# Side-chain swaps in a nanobody against a Thalassobaculum antitoxin

The target is an MbcA/ParS/Xre antitoxin family protein from Thalassobaculum sp., or possibly one domain of it.

Target sequence: MIAPKPATDDDRARVVTTAVLKAAEALNIGKSALGRILGLSPASVTRLGAGGQLRPGSKSYELALLLLRLYRSLDSIMGGDRALAREWMAAENRALGGRPVDRIASIVGLTEATAHVDAFRARV

The site comprises a loop at Pro4 to Thr8 and helical stretches from Asp11 to Ala23 and Tyr61 to Asp75. The binder is a 124-residue nanobody with three binding loops, CDR1 to CDR3, numbered sequentially along its chain.

Starting sequence: QVQLQESGGGLVQAGESLRLSCAASGGTSSIDTMGWFRQAPGKEREFVASILISLGATYAMDFVKGRFTISRDNSKNTLYLQMNSLKPEDTAVYYCAASLDLVATGRPSEYDYWGQGTQVTVSS

Predicted complex (target, then binder):
Amino acid sequence: MIAPKPATDDDRARVVTTAVLKAAEALNIGKSALGRILGLSPASVTRLGAGGQLRPGSKSYELALLLLRLYRSLDSIMGGDRALAREWMAAENRALGGRPVDRIASIVGLTEATAHVDAFRARV
Amino acid sequence: QVQLQESGGGLVQAGESLRLSCAASGGTSSIDTMGWFRQAPGKEREFVASILISLGATYAMDFVKGRFTISRDNSKNTLYLQMNSLKPEDTAVYYCAASLDLVATGRPSEYDYWGQGTQVTVSS
């Protein structure tokens, strides 16, 4: 009997880490801002880009999943247009009480932004 | 009712290259992840690589790292696997798979849709 070679939690963590770094780039989120969103120092964010990875089960890993959910919903609404997504991130948003890029630096703000975009996507 | 159809398999000599294609049709807007698996005679289905659709973020297992590249053409809903420096141990049926899960990696149970497979045979 040949044992299967399933992906490990480490493999999943690498996928999530790579994805969140790409999402930050797509939304024009700098290292300092990404650190505030994920609860990591700028040095820790730099290490993620240099081959490090988020620890499965950590708060930062769960926050990365939320940011990825926000990105996916926003990307869907904007039809893949990065300029529109970046403009949305940077523009004052009355429903969110500020610029989305600033609001998502807190857990409450990130959750609200994700729910807001999810609700709008479901209507269209 | 997503349908996946692989093509591009065949017989090649060790050291040569092949490019596999996977055409996706049907209700593809709900797919978040696509990937490639392979199954050699007498072995279980083995994860090769995956791509998150909206971000283009990719992951590939270490045994193919540097040799295989996963990519996707969004305008054609087509997934590719560029396989370089092929070795006899790469001989397998290669399967395209798609997932509704935002982050799916190497567990076959994470993938909702599967192609019929395309044979790749590498002779020494």
């Amino acid at each position: 009997m040949i044992a299967p070679k399933p992906a490990t939690d480490d493999d999943r963590a690498r996928v999530v880490t790579t994805a969140v770094l790409k999402a930050a780039e797509a939304l024009n989120i700098g290292k300092s801002a990404l650190g505030r969103i994920l609860g990591l120092s700028p040095a820790s964010v730099t290490r993620l880009g240099a081959g490090g990875q988020l620890r499965p089960g950590s708060k930062s890993y769960e926050l990365a999943l939320l940011l990825l959910r926000l990105y996916r919903s926003l990307d869907s609404i904007m039809g893949g247009d990065r300029a529109l997504a970046r403009e949305w991130m940077a523009a004052e948003n009355r429903a969110l009480g500020g610029r989305p890029v600033d609001r998502i630096a807190s857990i409450v703000g990130l959750t609200e932004a994700t729910a807001h975009v999810d609700a709008f996507r479901a209507r269209v | 009712q997503v349908q996946l159809q692989e093509s591009g398999g065949g017989l090649v000599q060790a050291g040569e290259s092949l490019r596999l294609s996977c055409a996706a049709s049907g209700g593809t807007s709900s797919i978040d992840t696509m990937g490639w698996f392979r199954q050699a005679p007498g072995k279980e289905r083995e994860f090769v690589a995956s791509i998150l659709i909206s971000l283009g973020a990719t992951y590939a297992m270490d045994f193919v790292k540097g040799r295989f590249t996963i990519s996707r053409d969004n305008s054609k809903n087509t997934l590719y696997l560029q396989m370089n420096s092929l070795k006899p141990e790469d001989t397998a049926v290669y399967y395209c798979a798609a997932s509704l899960d935002l982050v799916a990696t190497g567990r076959p149970s994470e993938y909702d849709y599967w192609g019929q497979g395309t044979q790749v045979t590498v002779s020494s």

All structures and binding effects here are computed, not measured. Each design is built on and compared with the reference, the best design so far. Swaps are always in the binder.

## 1. Positions 52 and 54

With tyrosine in place of Leu52 and proline in place of Ser54, the predicted interaction loses strength. In the reference, these CDR2 residues respectively graze target Val15 and Ala19 and make a backbone hydrogen bond to target Tyr71. The variant cannot be placed confidently. Proline restricts the backbone and may disturb that bond, but either swap could be responsible.

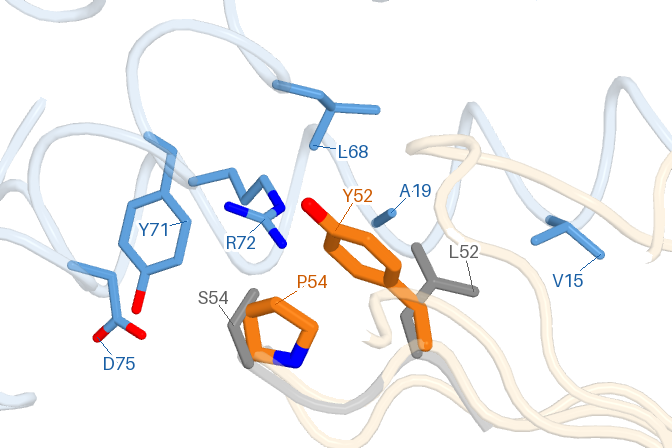
Tyr52 and Pro54 near target Val15, Ala19 and Tyr71, with old side chains gray, new ones orange and target residues blue. Only one of the repeated predictions is pictured each time, with dashes for its possible hydrogen bonds; only those that persist from model to model count as bonds in the text.

## 2. Position 106

Leucine in place of Gly106 in CDR3 improves predicted affinity. Glycine only brushes target Pro6 and Ala7, whereas leucine packs against target Asp11 and Arg12, probably covering their nonpolar carbons. The gain comes despite the loss of Ser54's bond to target Tyr71 and Val103's packing on target Val16. This design becomes the reference.

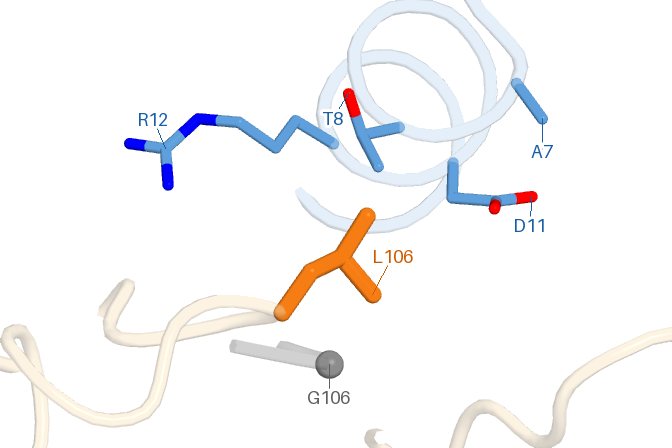
Leucine in place of Gly106, beside target Ala7, Asp11 and Arg12.

## 3. Positions 32 and 57

With asparagine in place of Asp32 and glycine in place of Ala57, the design is predicted to perform far worse. Asp32 in CDR1 packs and forms a salt bridge with target Arg72, and Ala57 in CDR2 rests on target Lys22. The swaps remove a charge and a methyl group, and no reliable pose emerges.

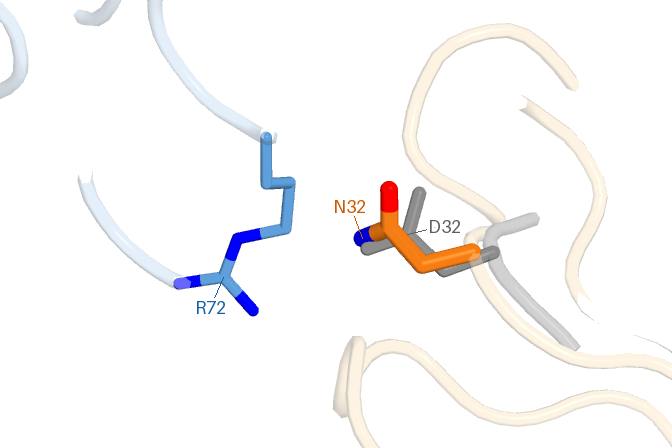
Asparagine in place of Asp32, with target Arg72.

## 4. Positions 32 and 110

For tyrosine in place of Asp32 and glutamine in place of Glu110, the predicted outcome is a large loss of affinity. Glu110 in CDR3 pairs with target Arg12, as Asp32 does with target Arg72. Neutral replacements cannot make these salt bridges, which may explain why the variant's placement is uncertain.

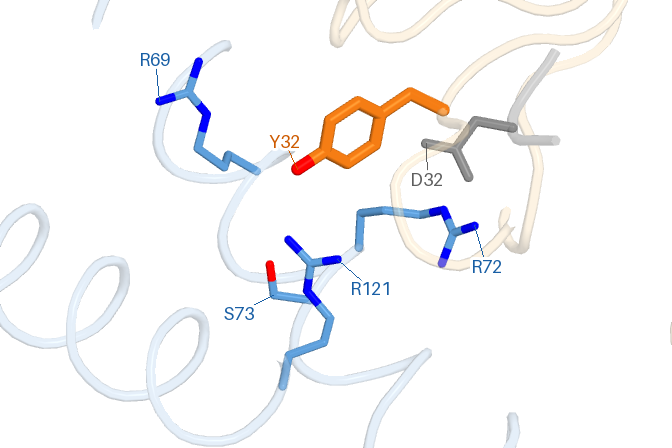
Tyrosine in place of Asp32, with target Arg69 and Arg72.

## 5. Positions 54 and 106

Aspartate in place of Ser54, with serine in place of Leu106, is predicted to destabilize binding. Asp54 hydrogen-bonds to target Tyr71, where serine packed, but sits near the like charge of target Asp75. Ser106 gives up leucine's packing and only skims target Ala7. Binder Lys65 also nears target Arg14. Repulsion and the lost contacts plausibly outweigh new packing by Ala57 and Leu102.

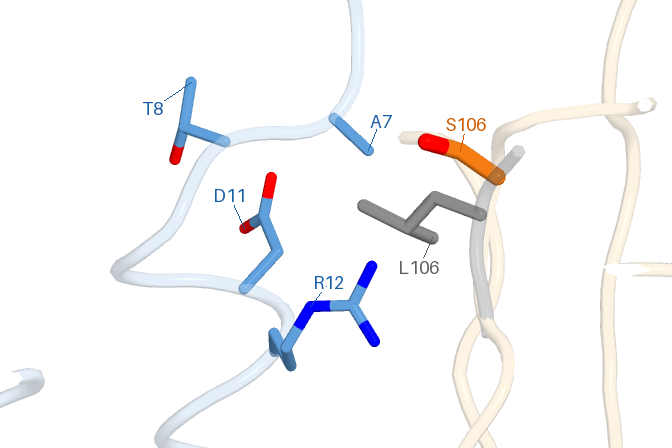
Serine in place of Leu106, near target Ala7, Asp11 and Arg12.

## 6. Positions 32 and 110

The expected consequence of proline in place of Asp32 and arginine in place of Glu110 is greatly weakened binding. Both salt-bridging acids are gone, and a positive charge occupies the position that faced target Arg12. The model finds no dependable arrangement for the complex.

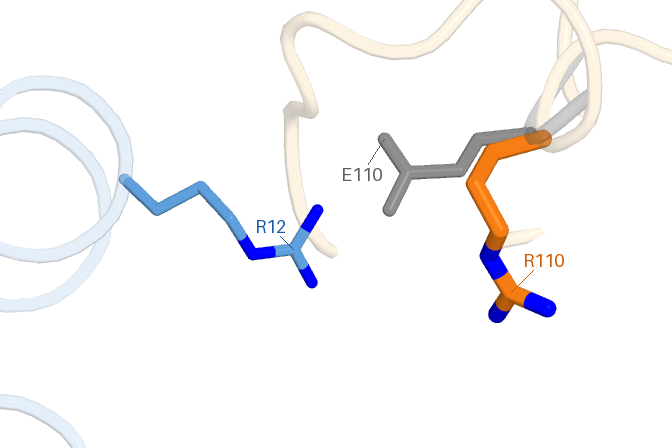
Arginine in place of Glu110, laid onto the reference pose beside target Arg12.

## 7. Positions 52 and 107

With phenylalanine in place of Leu52 and threonine in place of Arg107, the predicted interaction keeps about the same strength. Phe52 packs on target Val15 and Ala19, which leucine hardly reaches. Thr107 in CDR3 removes a positive charge near target Arg12, and binder Asp62 gains a salt bridge to target Arg14. These favorable-looking contacts do not explain the flat result, and neither swap is kept.

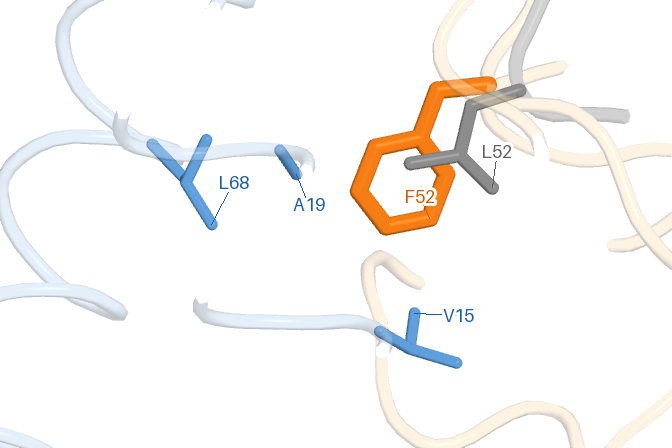
Phenylalanine in place of Leu52, with target Val15, Ala19 and Leu68.

## 8. Positions 32 and 103

Glutamine in place of Asp32, with tyrosine in place of Val103, weakens predicted affinity. Gln32 still packs on target Arg72 but forms no salt bridge. In CDR3, Val103 packs on target Leu65 and Leu68, whereas tyrosine packs on Leu65 and hydrogen-bonds to its backbone, losing Leu68. A pose therefore survives without Asp32, although the new contacts, including a bond from Ser54 to target Asp75, apparently do not compensate.

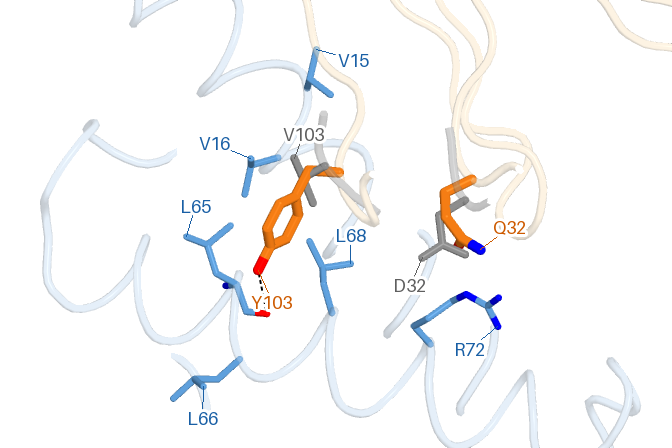
Tyr103 and Gln32 in place of valine and aspartate, with target Leu65, Leu68 and Arg72.

## 9. Positions 102 and 106

With phenylalanine in place of Leu102 and glycine in place of Leu106, the design performs worse in the prediction. Phe102 in CDR3 retains leucine's partners, target Leu68 and Arg72, while Gly106 is left with a faint contact to target Arg12. Reversing the swap from design 2 is the likelier cause, though the ring may contribute.

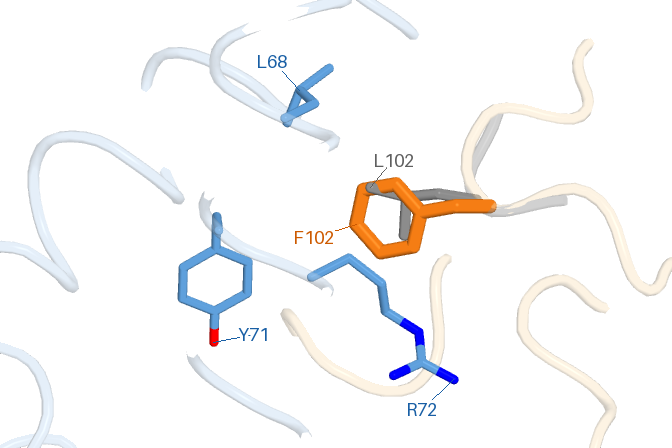
Phenylalanine in place of Leu102, with target Leu68, Tyr71 and Arg72.

## 10. Positions 29 and 55

For threonine in place of Ser29 and glycine in place of Leu55, the predicted outcome is a steep drop in affinity. Ser29 in CDR1 scarcely meets target Arg72, but Leu55 in CDR2 nestles among target Ala19, Lys22, Ala23 and Tyr71. Removing that hydrophobic side chain probably explains the lack of a credible pose.

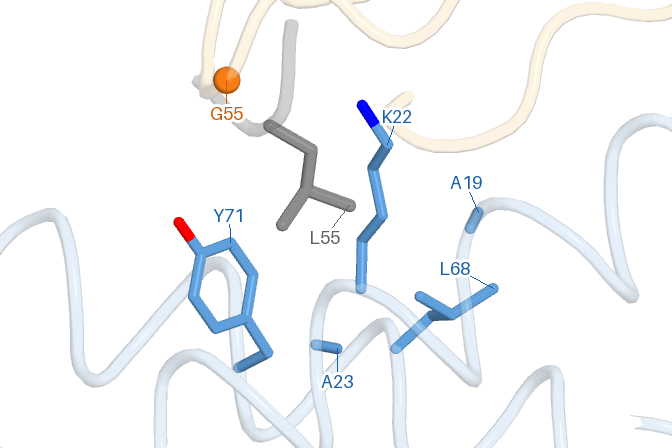
Glycine in place of Leu55, laid onto the reference pose near target Ala19, Lys22, Ala23 and Tyr71.

## 11. Positions 29 and 55

Arginine in place of Ser29, with tyrosine in place of Leu55, is predicted to be strongly destabilizing. Again the binder cannot be positioned reliably. Tyrosine may be too bulky for leucine's niche, and Arg29 may repel target Arg72. The two effects cannot be separated.

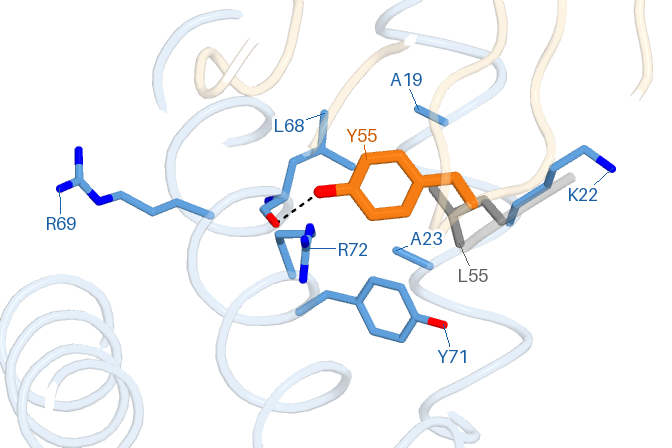
Tyrosine in place of Leu55, with target Ala19, Lys22, Ala23 and Tyr71.

## 12. Position 100

The expected consequence of arginine in place of Leu100 is essentially preserved binding. Neither side chain makes steady contact with the target, which probably lets this CDR3 position tolerate the charge. The reference is unchanged.

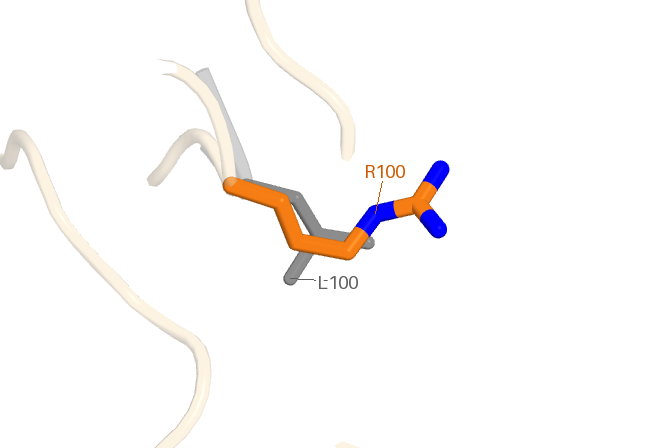
Arginine in place of Leu100, with no target residue close enough to show.

## 13. Positions 101 and 107

With glutamate in place of Asp101 and threonine in place of Arg107, the predicted interaction gains strength. Neither acid at CDR3 position 101 has a lasting target contact. Thr107 lightly touches target Arg12 and removes the like charge beside it. That relief may help, but design 7 includes it without a gain, so the credit stays with the pair. Both swaps enter the reference.

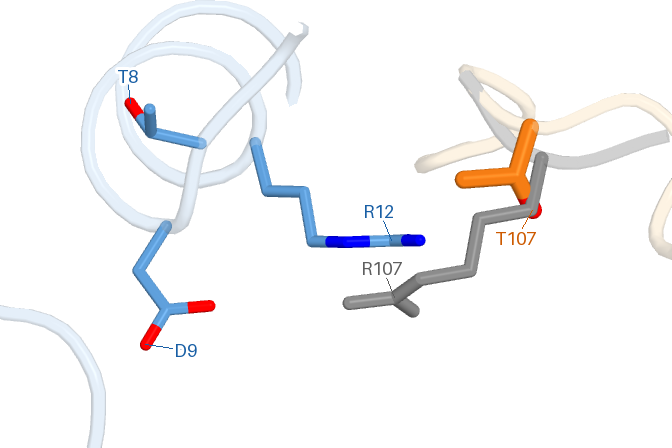
Threonine in place of Arg107, near target Thr8, Asp9 and Arg12.

## 14. Positions 32 and 59

Tyrosine in place of Asp32, with lysine in place of Tyr59, sharply weakens predicted affinity. Tyr59 in CDR2 hydrogen-bonds to target Asp11 and packs on it, Arg14 and Val15. Lysine lacks the ring and could repel Arg14, while Tyr32 cannot form the salt bridge to target Arg72. No trustworthy pose results.

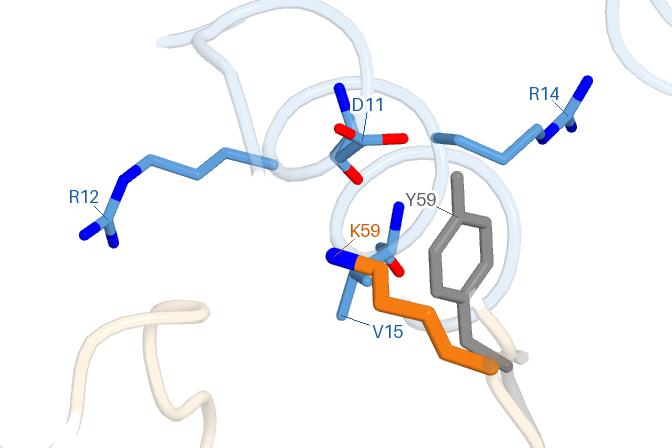
Lysine in place of Tyr59, laid onto the reference pose near target Asp11, Arg14 and Val15.

## 15. Positions 52 and 105

With phenylalanine in place of Leu52 and alanine in place of Thr105, the design is predicted to perform better. Leucine packs on target Ala19, whereas the ring here meets target Arg72. CDR3 position 105 has no steady contact before or after, but neighboring Ala104 gains packing on target Val15. Ser54 trades a bond to target Tyr71 for packing on Asp75. Since Phe52 brings no gain in design 7, context appears to matter. Both swaps carry forward.

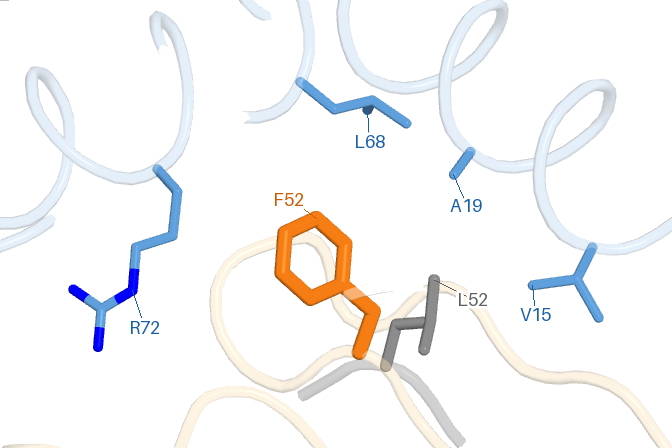
Phenylalanine in place of Leu52, with target Val15, Ala19 and Arg72.

## 16. Positions 59 and 106

For phenylalanine in place of Tyr59 and alanine in place of Leu106, the predicted outcome is a large loss of affinity. Lacking the hydroxyl, Phe59 keeps target Arg14 and Val15 but loses Asp11. Ala106 retains only target Asp11, where leucine also covers Ala7, Arg12 and Val15. Binder Met61 and Ala104 lose contacts too, suggesting that this whole patch loosens despite gains by Phe52 and Leu55.

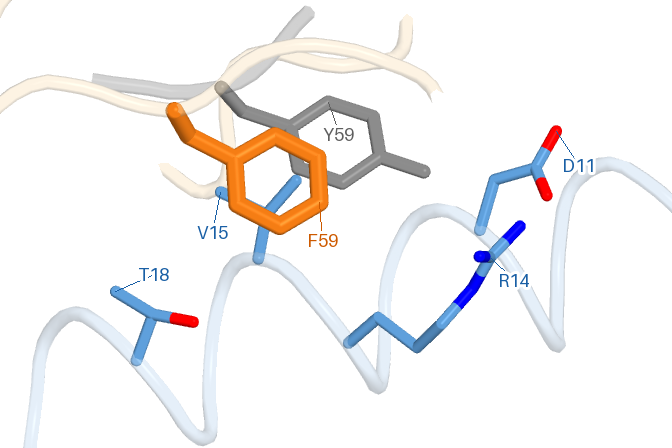
Phenylalanine in place of Tyr59, with target Asp11, Arg14 and Val15.

## 17. Positions 33 and 53

Valine in place of Thr33 in CDR1, with tryptophan in place of Ile53 in CDR2, is predicted to stabilize binding. Neither position holds a target contact before or after. Elsewhere, Phe52 gains packing on target Val15 and Ala19, and Ala104 on Arg12, while Leu106 leaves Val15. An indirect effect on loop shape is possible but unproven. This design becomes the reference.

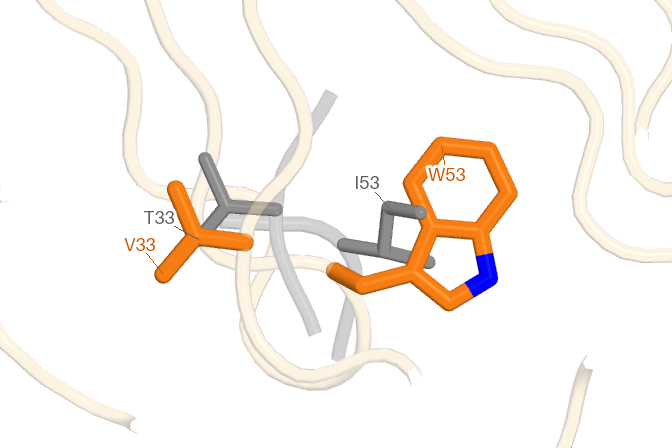
Valine and tryptophan in place of Thr33 and Ile53, with no target residue close enough to show.

## 18. Positions 54 and 106

The expected consequence of glutamine in place of Ser54 and valine in place of Leu106 is roughly unchanged binding. Both residues at 54 merely graze target Tyr71, Arg72 and Asp75. Val106 loses target Asp11 but keeps Ala7 and Arg12, and binder Phe47 gains packing on Ala7. A smaller branched side chain seems sufficient here, and the reference stands.

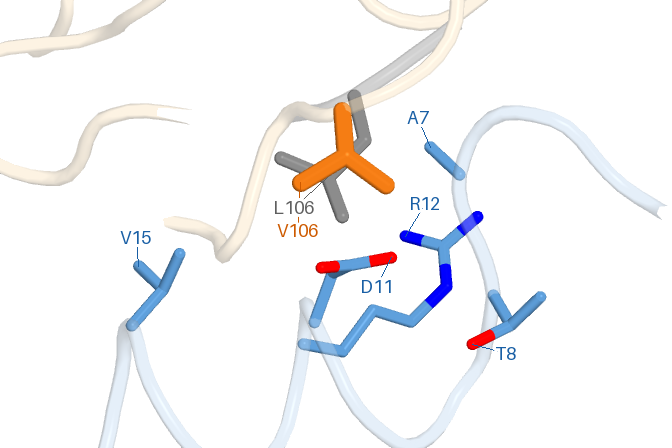
Valine in place of Leu106, with target Ala7, Asp11 and Arg12.

## The resulting binder and what the target favors

Design 17 is the best overall, with a confidently modelled interface and predicted binding far better than the start. It carries Val33, Phe52, Trp53, Glu101, Ala105, Leu106 and Thr107.

Final sequence: QVQLQESGGGLVQAGESLRLSCAASGGTSSIDVMGWFRQAPGKEREFVASIFWSLGATYAMDFVKGRFTISRDNSKNTLYLQMNSLKPEDTAVYYCAASLELVAALTPSEYDYWGQGTQVTVSS

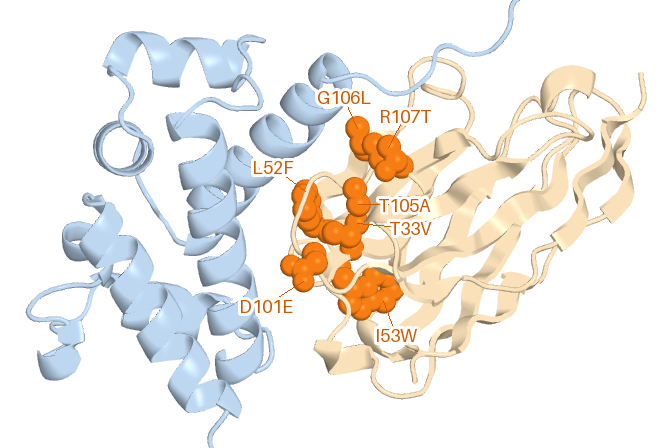
The final complex, with the target pale blue, the binder pale orange and side chains that differ from the start as orange spheres.

The predictions favor acids facing the target's arginines: binder Asp32 at Arg72, Glu110 at Arg12 and framework Asp62 at Arg14. Between these they favor fitted hydrophobic packing, with Leu55 among target Ala19, Lys22, Ala23 and Tyr71, Phe52 on Val15 and Ala19, and Leu102 on Leu68, Arg69 and Arg72. Binder Tyr59 supplies both a ring and hydrogen bonding at target Asp11 and Arg14.

Position 106 suits a branched hydrophobic side chain over target Ala7 and Arg12, and leucine there is the only gain isolated by a single swap. Binder Ala104 adds a backbone bond to target Arg12, while framework Met61 and Phe63 cover the target's N-terminal loop.

Although the evidence comes from paired swaps, the predictions argue against removing the acids at 32 and 110, replacing Tyr59, putting glycine or tyrosine at 55, or shrinking 106 to alanine, serine or glycine. They also counsel caution with positive charge near the target's arginines and negative charge beside its Asp75.